Side-chain changes in a nanobody against a colicin E5-related ribonuclease

The starting design is a 124-residue nanobody modelled against helices and loops of a colicin E5-related ribonuclease from Pseudomonadota.

Target: MLMPALCAGLTLIAQIQNGIGMPVANVTIDSKITGQLGARGWTQQGVRTVISDGPVGTTFDNRSASKTPDGLPRNDPASVYGSKNGYVVVNNRTGEVVQVSGKNGPGWIPDSRIQWK

Starting design: DVQLVESGGGLVQPGGSLRLSCAYSGSISSILDIDWYRQAPGKERELVAGIVRDYRTGADSTNYADSVKGRFTISRDSAKNTVYLQMNSLKPEDTAVYYCNAELERRGREYDYWGQGTQVTVSS

Here is the predicted structure of the unmutated complex.
Amino acid sequence: MLMPALCAGLTLIAQIQNGIGMPVANVTIDSKITGQLGARGWTQQGVRTVISDGPVGTTFDNRSASKTPDGLPRNDPASVYGSKNGYVVVNNRTGEVVQVSGKNGPGWIPDSRIQWK
Amino acid sequence: DVQLVESGGGLVQPGGSLRLSCAYSGSISSILDIDWYRQAPGKERELVAGIVRDYRTGADSTNYADSVKGRFTISRDSAKNTVYLQMNSLKPEDTAVYYCNAELERRGREYDYWGQGTQVTVSS
Repeated sequence: MLMPALCAGLTLIAQIQNGIGMPVANVTIDSKITGQLGARGWTQQGVRTVISDGPVGTTFDNRSASKTPDGLPRNDPASVYGSKNGYVVVNNRTGEVVQVSGKNGPGWIPDSRIQWK
Repeated sequence: DVQLVESGGGLVQPGGSLRLSCAYSGSISSILDIDWYRQAPGKERELVAGIVRDYRTGADSTNYADSVKGRFTISRDSAKNTVYLQMNSLKPEDTAVYYCNAELERRGREYDYWGQGTQVTVSS
């Protein structure tokens, strides 16, 4: 089923459904995620690199209004990039980075909703 | 469940200082990203400062909005399950409700826990 009838939106959704993933130019990293990067083993470029490699799973972005940059809640499908040892979640509609996992560490418990390829 | 309680707000003159506390409790682990946000009337909530545990070393790292760098310091006392925001050289522009926020790395649903806020008013 087609979602909002903007041609650019349809192209993006089709690319994600075909396993191409979110184009890096459409990805945004807010100040919250930026503050987590170093502590979790990431750089800005490292995040964009794993996204450019294409998705490795699916999940959801159910962030409440308090955690979004515009104050509106999310209820959107999302794609997972990277690997089980370090992954990034990107909202398929907005291009927002939703989560960066701990990278190469034993203590991170992945979101149970992730469906790995 | 997680509970967060902010305290330490109040009325202060420009140039003054306040220390805010965020006490956390409940089913919360010792490894948490704790952030301070603020919201002034008519404005969107903005990140002020964050304290994040380095996943590999266990050391805390801190980050600050440009508008508060050099004036505000975030710190954690893990023994007391409390995060502090020391606010020095306060300006009228710092007037806002200050909220602490915790994000948990948990399975299942994403967790987004907020306190009720504490008012900081900088006025002569």

All structures and effects on binding come from computation, not experiment. Numbering is sequential along each chain, and residues are the binder's unless assigned to the target.

In CDR1, Asp33 and Asp35 form salt bridges with target Arg40 and Lys32, respectively. In CDR2, Val52 and Asp54 rest on target Ala39, while Tyr55 lies against a glycine-rich target loop. In CDR3, Glu103 pairs with target Lys32, and Glu105 meets target Trp108.

1. The D35N/E105Y mutant is predicted to gain affinity. Asn35 gives up the salt bridge to target Lys32. Tyr105 still lies against target Trp108, plausibly a good partner for an aromatic ring, and adds a hydrogen bond to the backbone of target Ile109. Nearby, Gly108 bonds to that backbone too, and Arg109 pairs with target Asp111. Both changes are carried forward, their contributions unresolved.

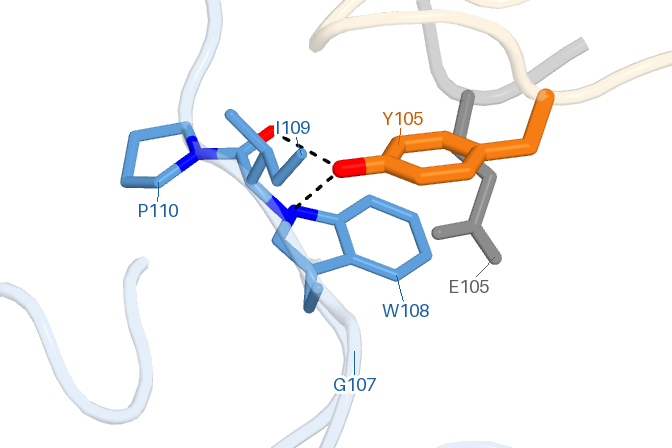
E105Y near target Trp108 and Ile109, with the old side chain gray, the new one orange and target residues blue. Here and below, any dashes link polar atoms that lie close in one sampled model; only those that persist from model to model count as bonds in the text.

2. For L32K/R56K, the predicted binding outlook is strongly negative. Leu32 in CDR1 only grazes target Arg40 and Trp108, and Arg56 in CDR2 grazes target Ala39, Lys103 and Gly105. The mutant cannot be placed reliably, so repulsion between the new Lys32 and target Arg40 is only a possibility. Neither change is kept.

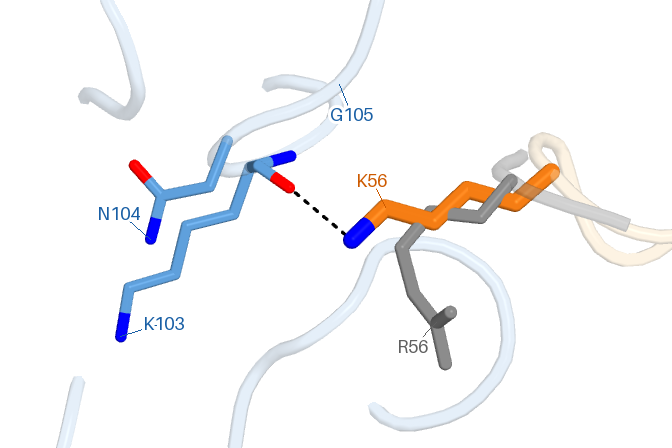
R56K beside target Lys103, Asn104 and Gly105.

3. The modelled affinity of Y111F/D112E sinks below that of the best design so far. In CDR3, Phe111 loses the tyrosine's faint contact with target Lys67, while Glu112 stays against that lysine and adds a hydrogen bond to target Ser66. These contacts do not explain the decline, and the pair is dropped.

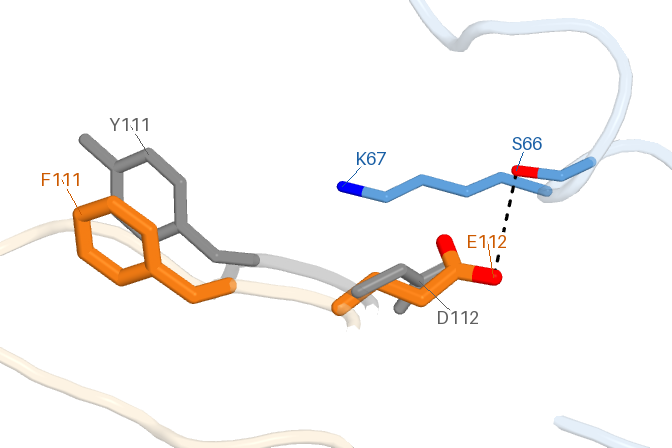
D112E and Y111F with target Ser66 and Lys67.

4. After L32E/Y55Q/G108K, predicted affinity is far lower. Glu32 gains a salt bridge to target Arg40, but Gln55 loses the tyrosine's packing and hydrogen bonds along the glycine-rich loop. Lys108 loses the backbone bond to target Ile109 and brings positive charge near target Arg113. The pose shifts, and these losses probably outweigh the new bridge. The mutant is set aside.

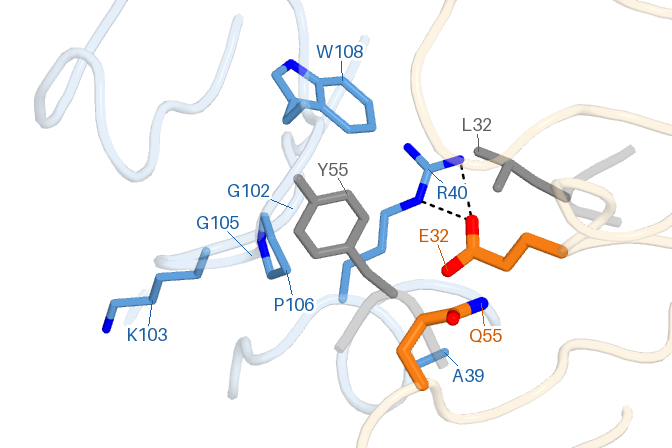
Y55Q and L32E with target Ala39, Arg40, Gly105 and Trp108.

5. The Y55S/Y105E mutant is expected to lose much affinity and is discarded. No dependable pose emerges. Serine is probably too small to replace a ring that spans target Gly102, Gly105, Pro106 and Trp108. Since Y105E merely restores the starting residue, Y55S is the likelier cause.

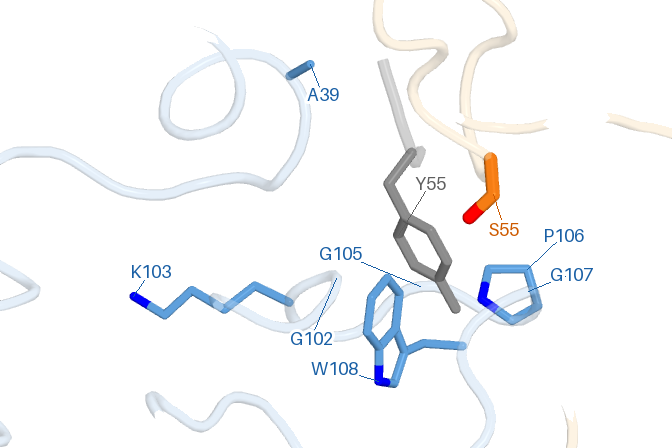
Y55S among target Ala39, Gly102, Pro106 and Trp108.

6. The computed binding outlook for E110D/Y111E is negative. Glu110 in CDR3 forms a salt bridge with target Arg40, and its backbone bonds to target Lys67. Asp110 makes neither link, perhaps because it is shorter, and Glu111 finds no stable partner. Asp112 gains a salt bridge to target Lys67, apparently too little compensation. Both changes are dropped.

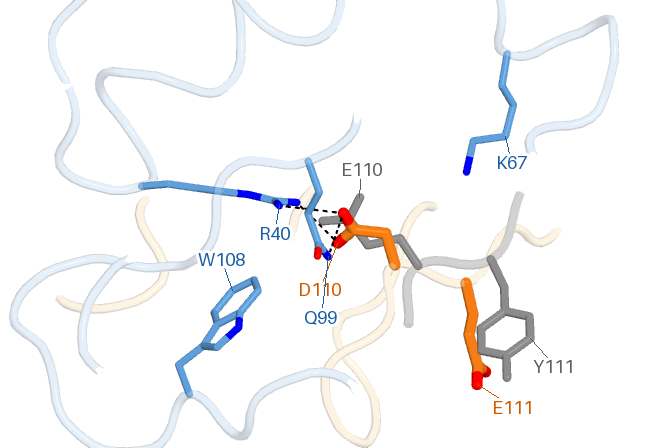
E110D and Y111E with target Arg40, Lys67 and Gln99.

7. The predicted affinity of V52W/R53V/G108Y falls far below that of the best design so far, which stands. Beforehand, Val52 rests on target Ala39, Arg53 skims it, and Gly108 bonds backbone to backbone with target Ile109. Large rings may not fit at 52 or 108, but the mutant's placement is too uncertain to tell.

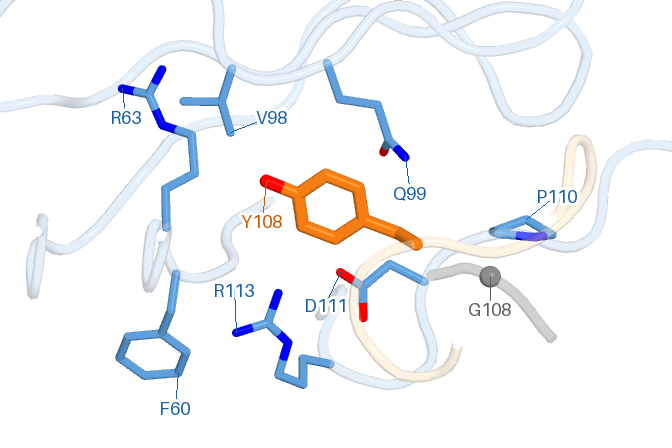
G108Y near target Phe60, Val98, Gln99 and Pro110.

8. After D33E/D54N/Y105E, predicted affinity is higher, and all three changes are carried forward. Glu33 keeps the hydrogen bond to target Gln36, packs against it, and recovers a salt bridge to target Arg40 that Asp33 no longer makes. Its extra methylene plausibly supplies the reach. Asn54 loosens contact with target Ala39, and Glu105 stays on target Trp108 but loses the bond to target Ile109. Tolerance of Y105E here further implicates Y55S in mutant 5.

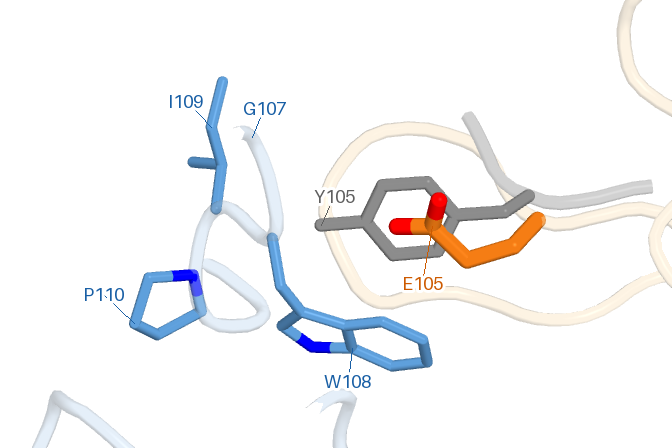
Y105E beside target Trp108 and Ile109.

9. The E33Q/R107I/E110D mutant is predicted to lose affinity heavily and is not kept. It has no reliable pose. Glu33 and Glu110 both pair with target Arg40, so neutralizing one and shortening the other may undo that arrangement. Ile107 also replaces an arginine lying loosely by target Asp111.

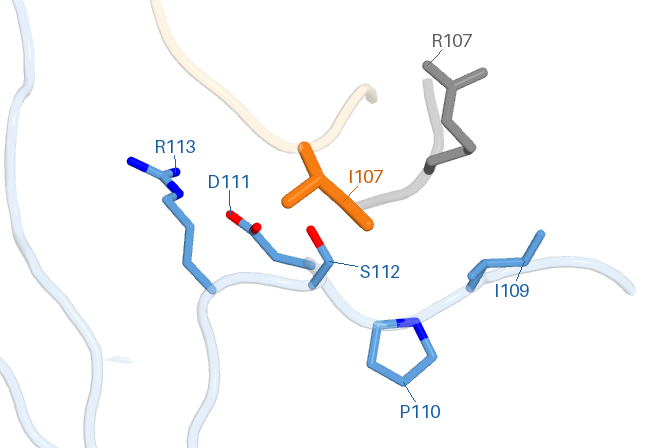
R107I, laid onto the earlier design's pose, with target Ile109 through Arg113.

10. For E33Y/R53N, the modelled binding outlook is strongly negative. Tyr33 still lies against target Gln36 but loses both the hydrogen bond to it and the salt bridge to target Arg40. Asn53 gives up only a faint contact with target Ala39, so the missing carboxylate seems the larger cost. The pair is discarded.

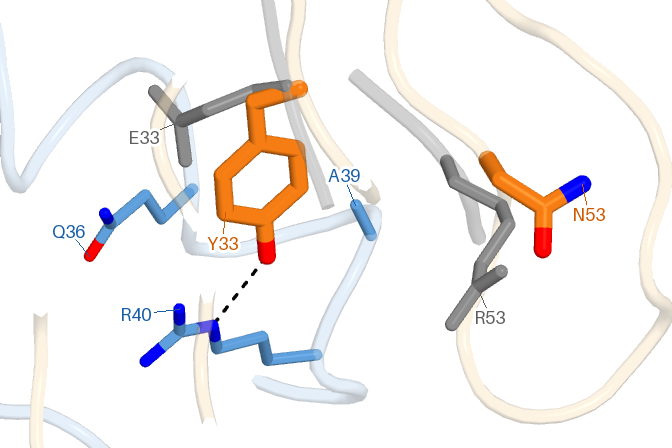
E33Y and R53N with target Gln36, Ala39 and Arg40.

11. The computed affinity of R107D/Y111L sinks far below that of the best design so far, which is retained. Arg107 only brushes target Ile109 through Asp111, as Tyr111 does target Lys67. Asp107 might repel target Asp111, but without a trustworthy pose the cause stays open.

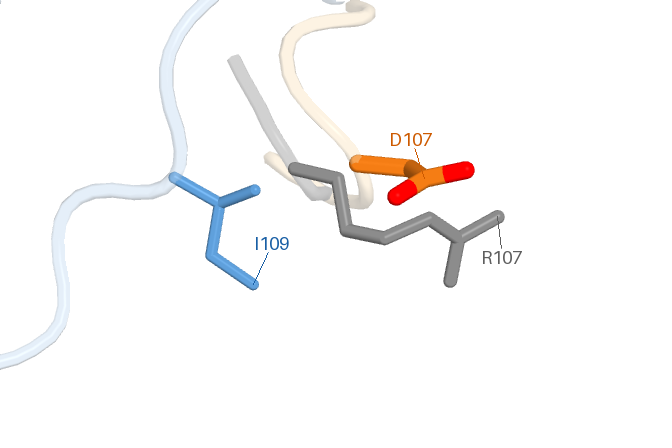
R107D beside target Ile109.

12. After I28T/N54D/L104R, affinity is predicted to be higher, and all three changes are carried forward. Neither position 28 in CDR1 nor 104 in CDR3 holds a stable target contact before or after. The restored Asp54, like asparagine, just skims target Gly38 and Ala39. Direct contacts do not explain the gain.

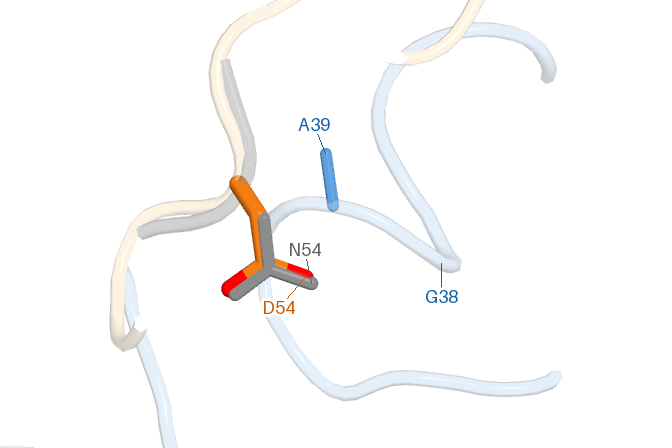
N54D beside target Gly38 and Ala39.

13. The G108F/Y111H mutant is expected to lose much affinity. Phe108 packs against target Val98 and Gln99 but forfeits the glycine's backbone hydrogen bonds to target Gln99 and Ile109. Glu105 and Arg109 lose their packing too, suggesting that bulk displaces CDR3. His111 makes no lasting contact. Neither change is kept.

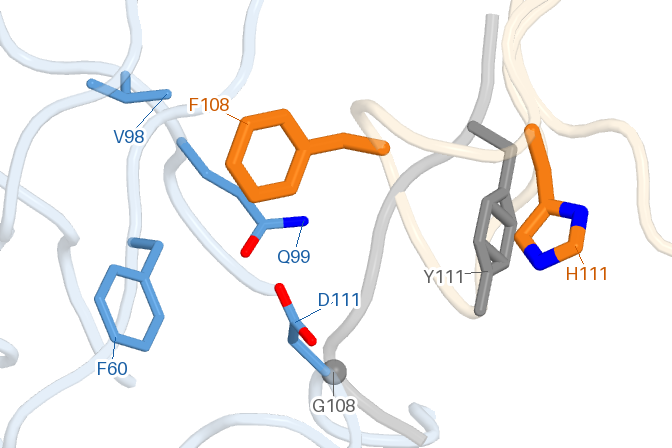
G108F and Y111H with target Val98 and Gln99, the old binder laid onto the new pose.

14. The predicted binding outlook for Y55R/Y111V/D112Y is strongly negative, and the mutant is dropped. Its pose is unresolved. Flexible, charged arginine probably cannot reproduce the fit of Tyr55 against the glycine-rich loop, although Tyr112 may also disturb the aspartate's contacts with target Ser66 and Lys67.

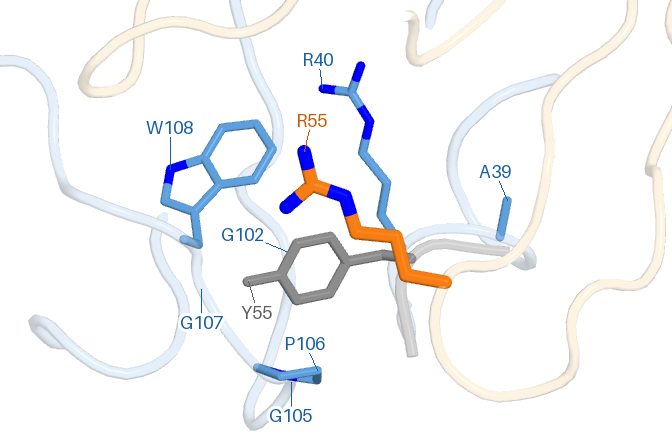
Y55R among target Ala39, Gly105, Pro106 and Trp108.

15. The modelled affinity of S30N/D54N/R109E falls far below that of the best design so far. Arg109 packs against target Asp111 and Arg113 and pairs with the aspartate. Glu109 pairs with target Arg113 instead, sits near the like-charged aspartate and loses the packing. Contacts at 30 and 54 are unchanged, making the charge reversal the likeliest cause. The mutant is set aside.

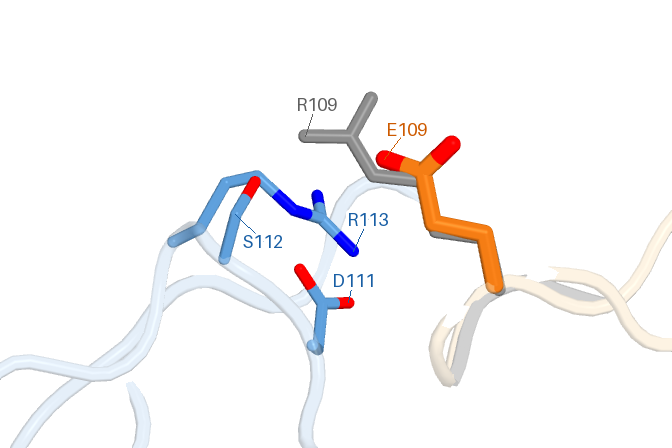
R109E with target Asp111, Ser112 and Arg113.

The best design overall is mutant 12, which differs from the start by I28T, D33E, D35N and L104R. It is predicted to bind far better, with a confidently modelled interface.

Final design: DVQLVESGGGLVQPGGSLRLSCAYSGSTSSILEINWYRQAPGKERELVAGIVRDYRTGADSTNYADSVKGRFTISRDSAKNTVYLQMNSLKPEDTAVYYCNAERERRGREYDYWGQGTQVTVSS

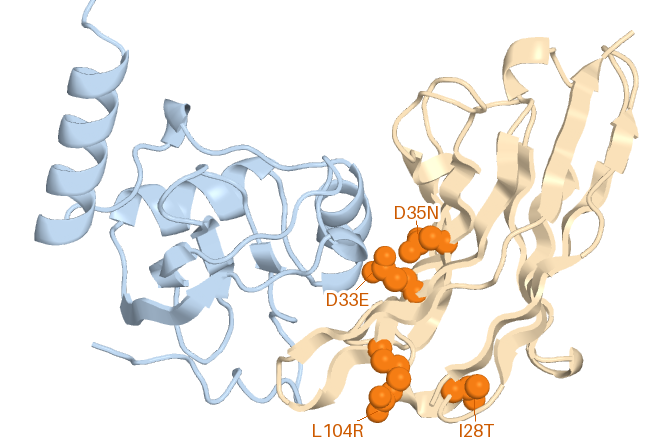
The final complex, with the target pale blue, the binder pale orange and side chains that differ from the start as orange spheres.

The predictions favor acidic side chains facing this target's basic residues: glutamates long enough to reach target Arg40 from 33 and 110, Glu103 for target Lys32, and Asp112 beside target Ser66 and Lys67. They also favor tyrosine at 55 against the glycine-rich loop, compact Val52 on target Ala39, glycine at 108 for close backbone pairing with target Ile109, and arginine at 109 for target Asp111. Position 105 accepts glutamate or tyrosine against target Trp108.

Because every mutant combines changes, these preferences are inferences. The predictions argue against replacing Tyr55, adding bulk at 108, neutralizing 33, shortening 110 or reversing the charge at 109. Light contact is no guarantee that a position is free to vary, as every mutant altering Arg53, Arg107 or Tyr111 is predicted to bind less well.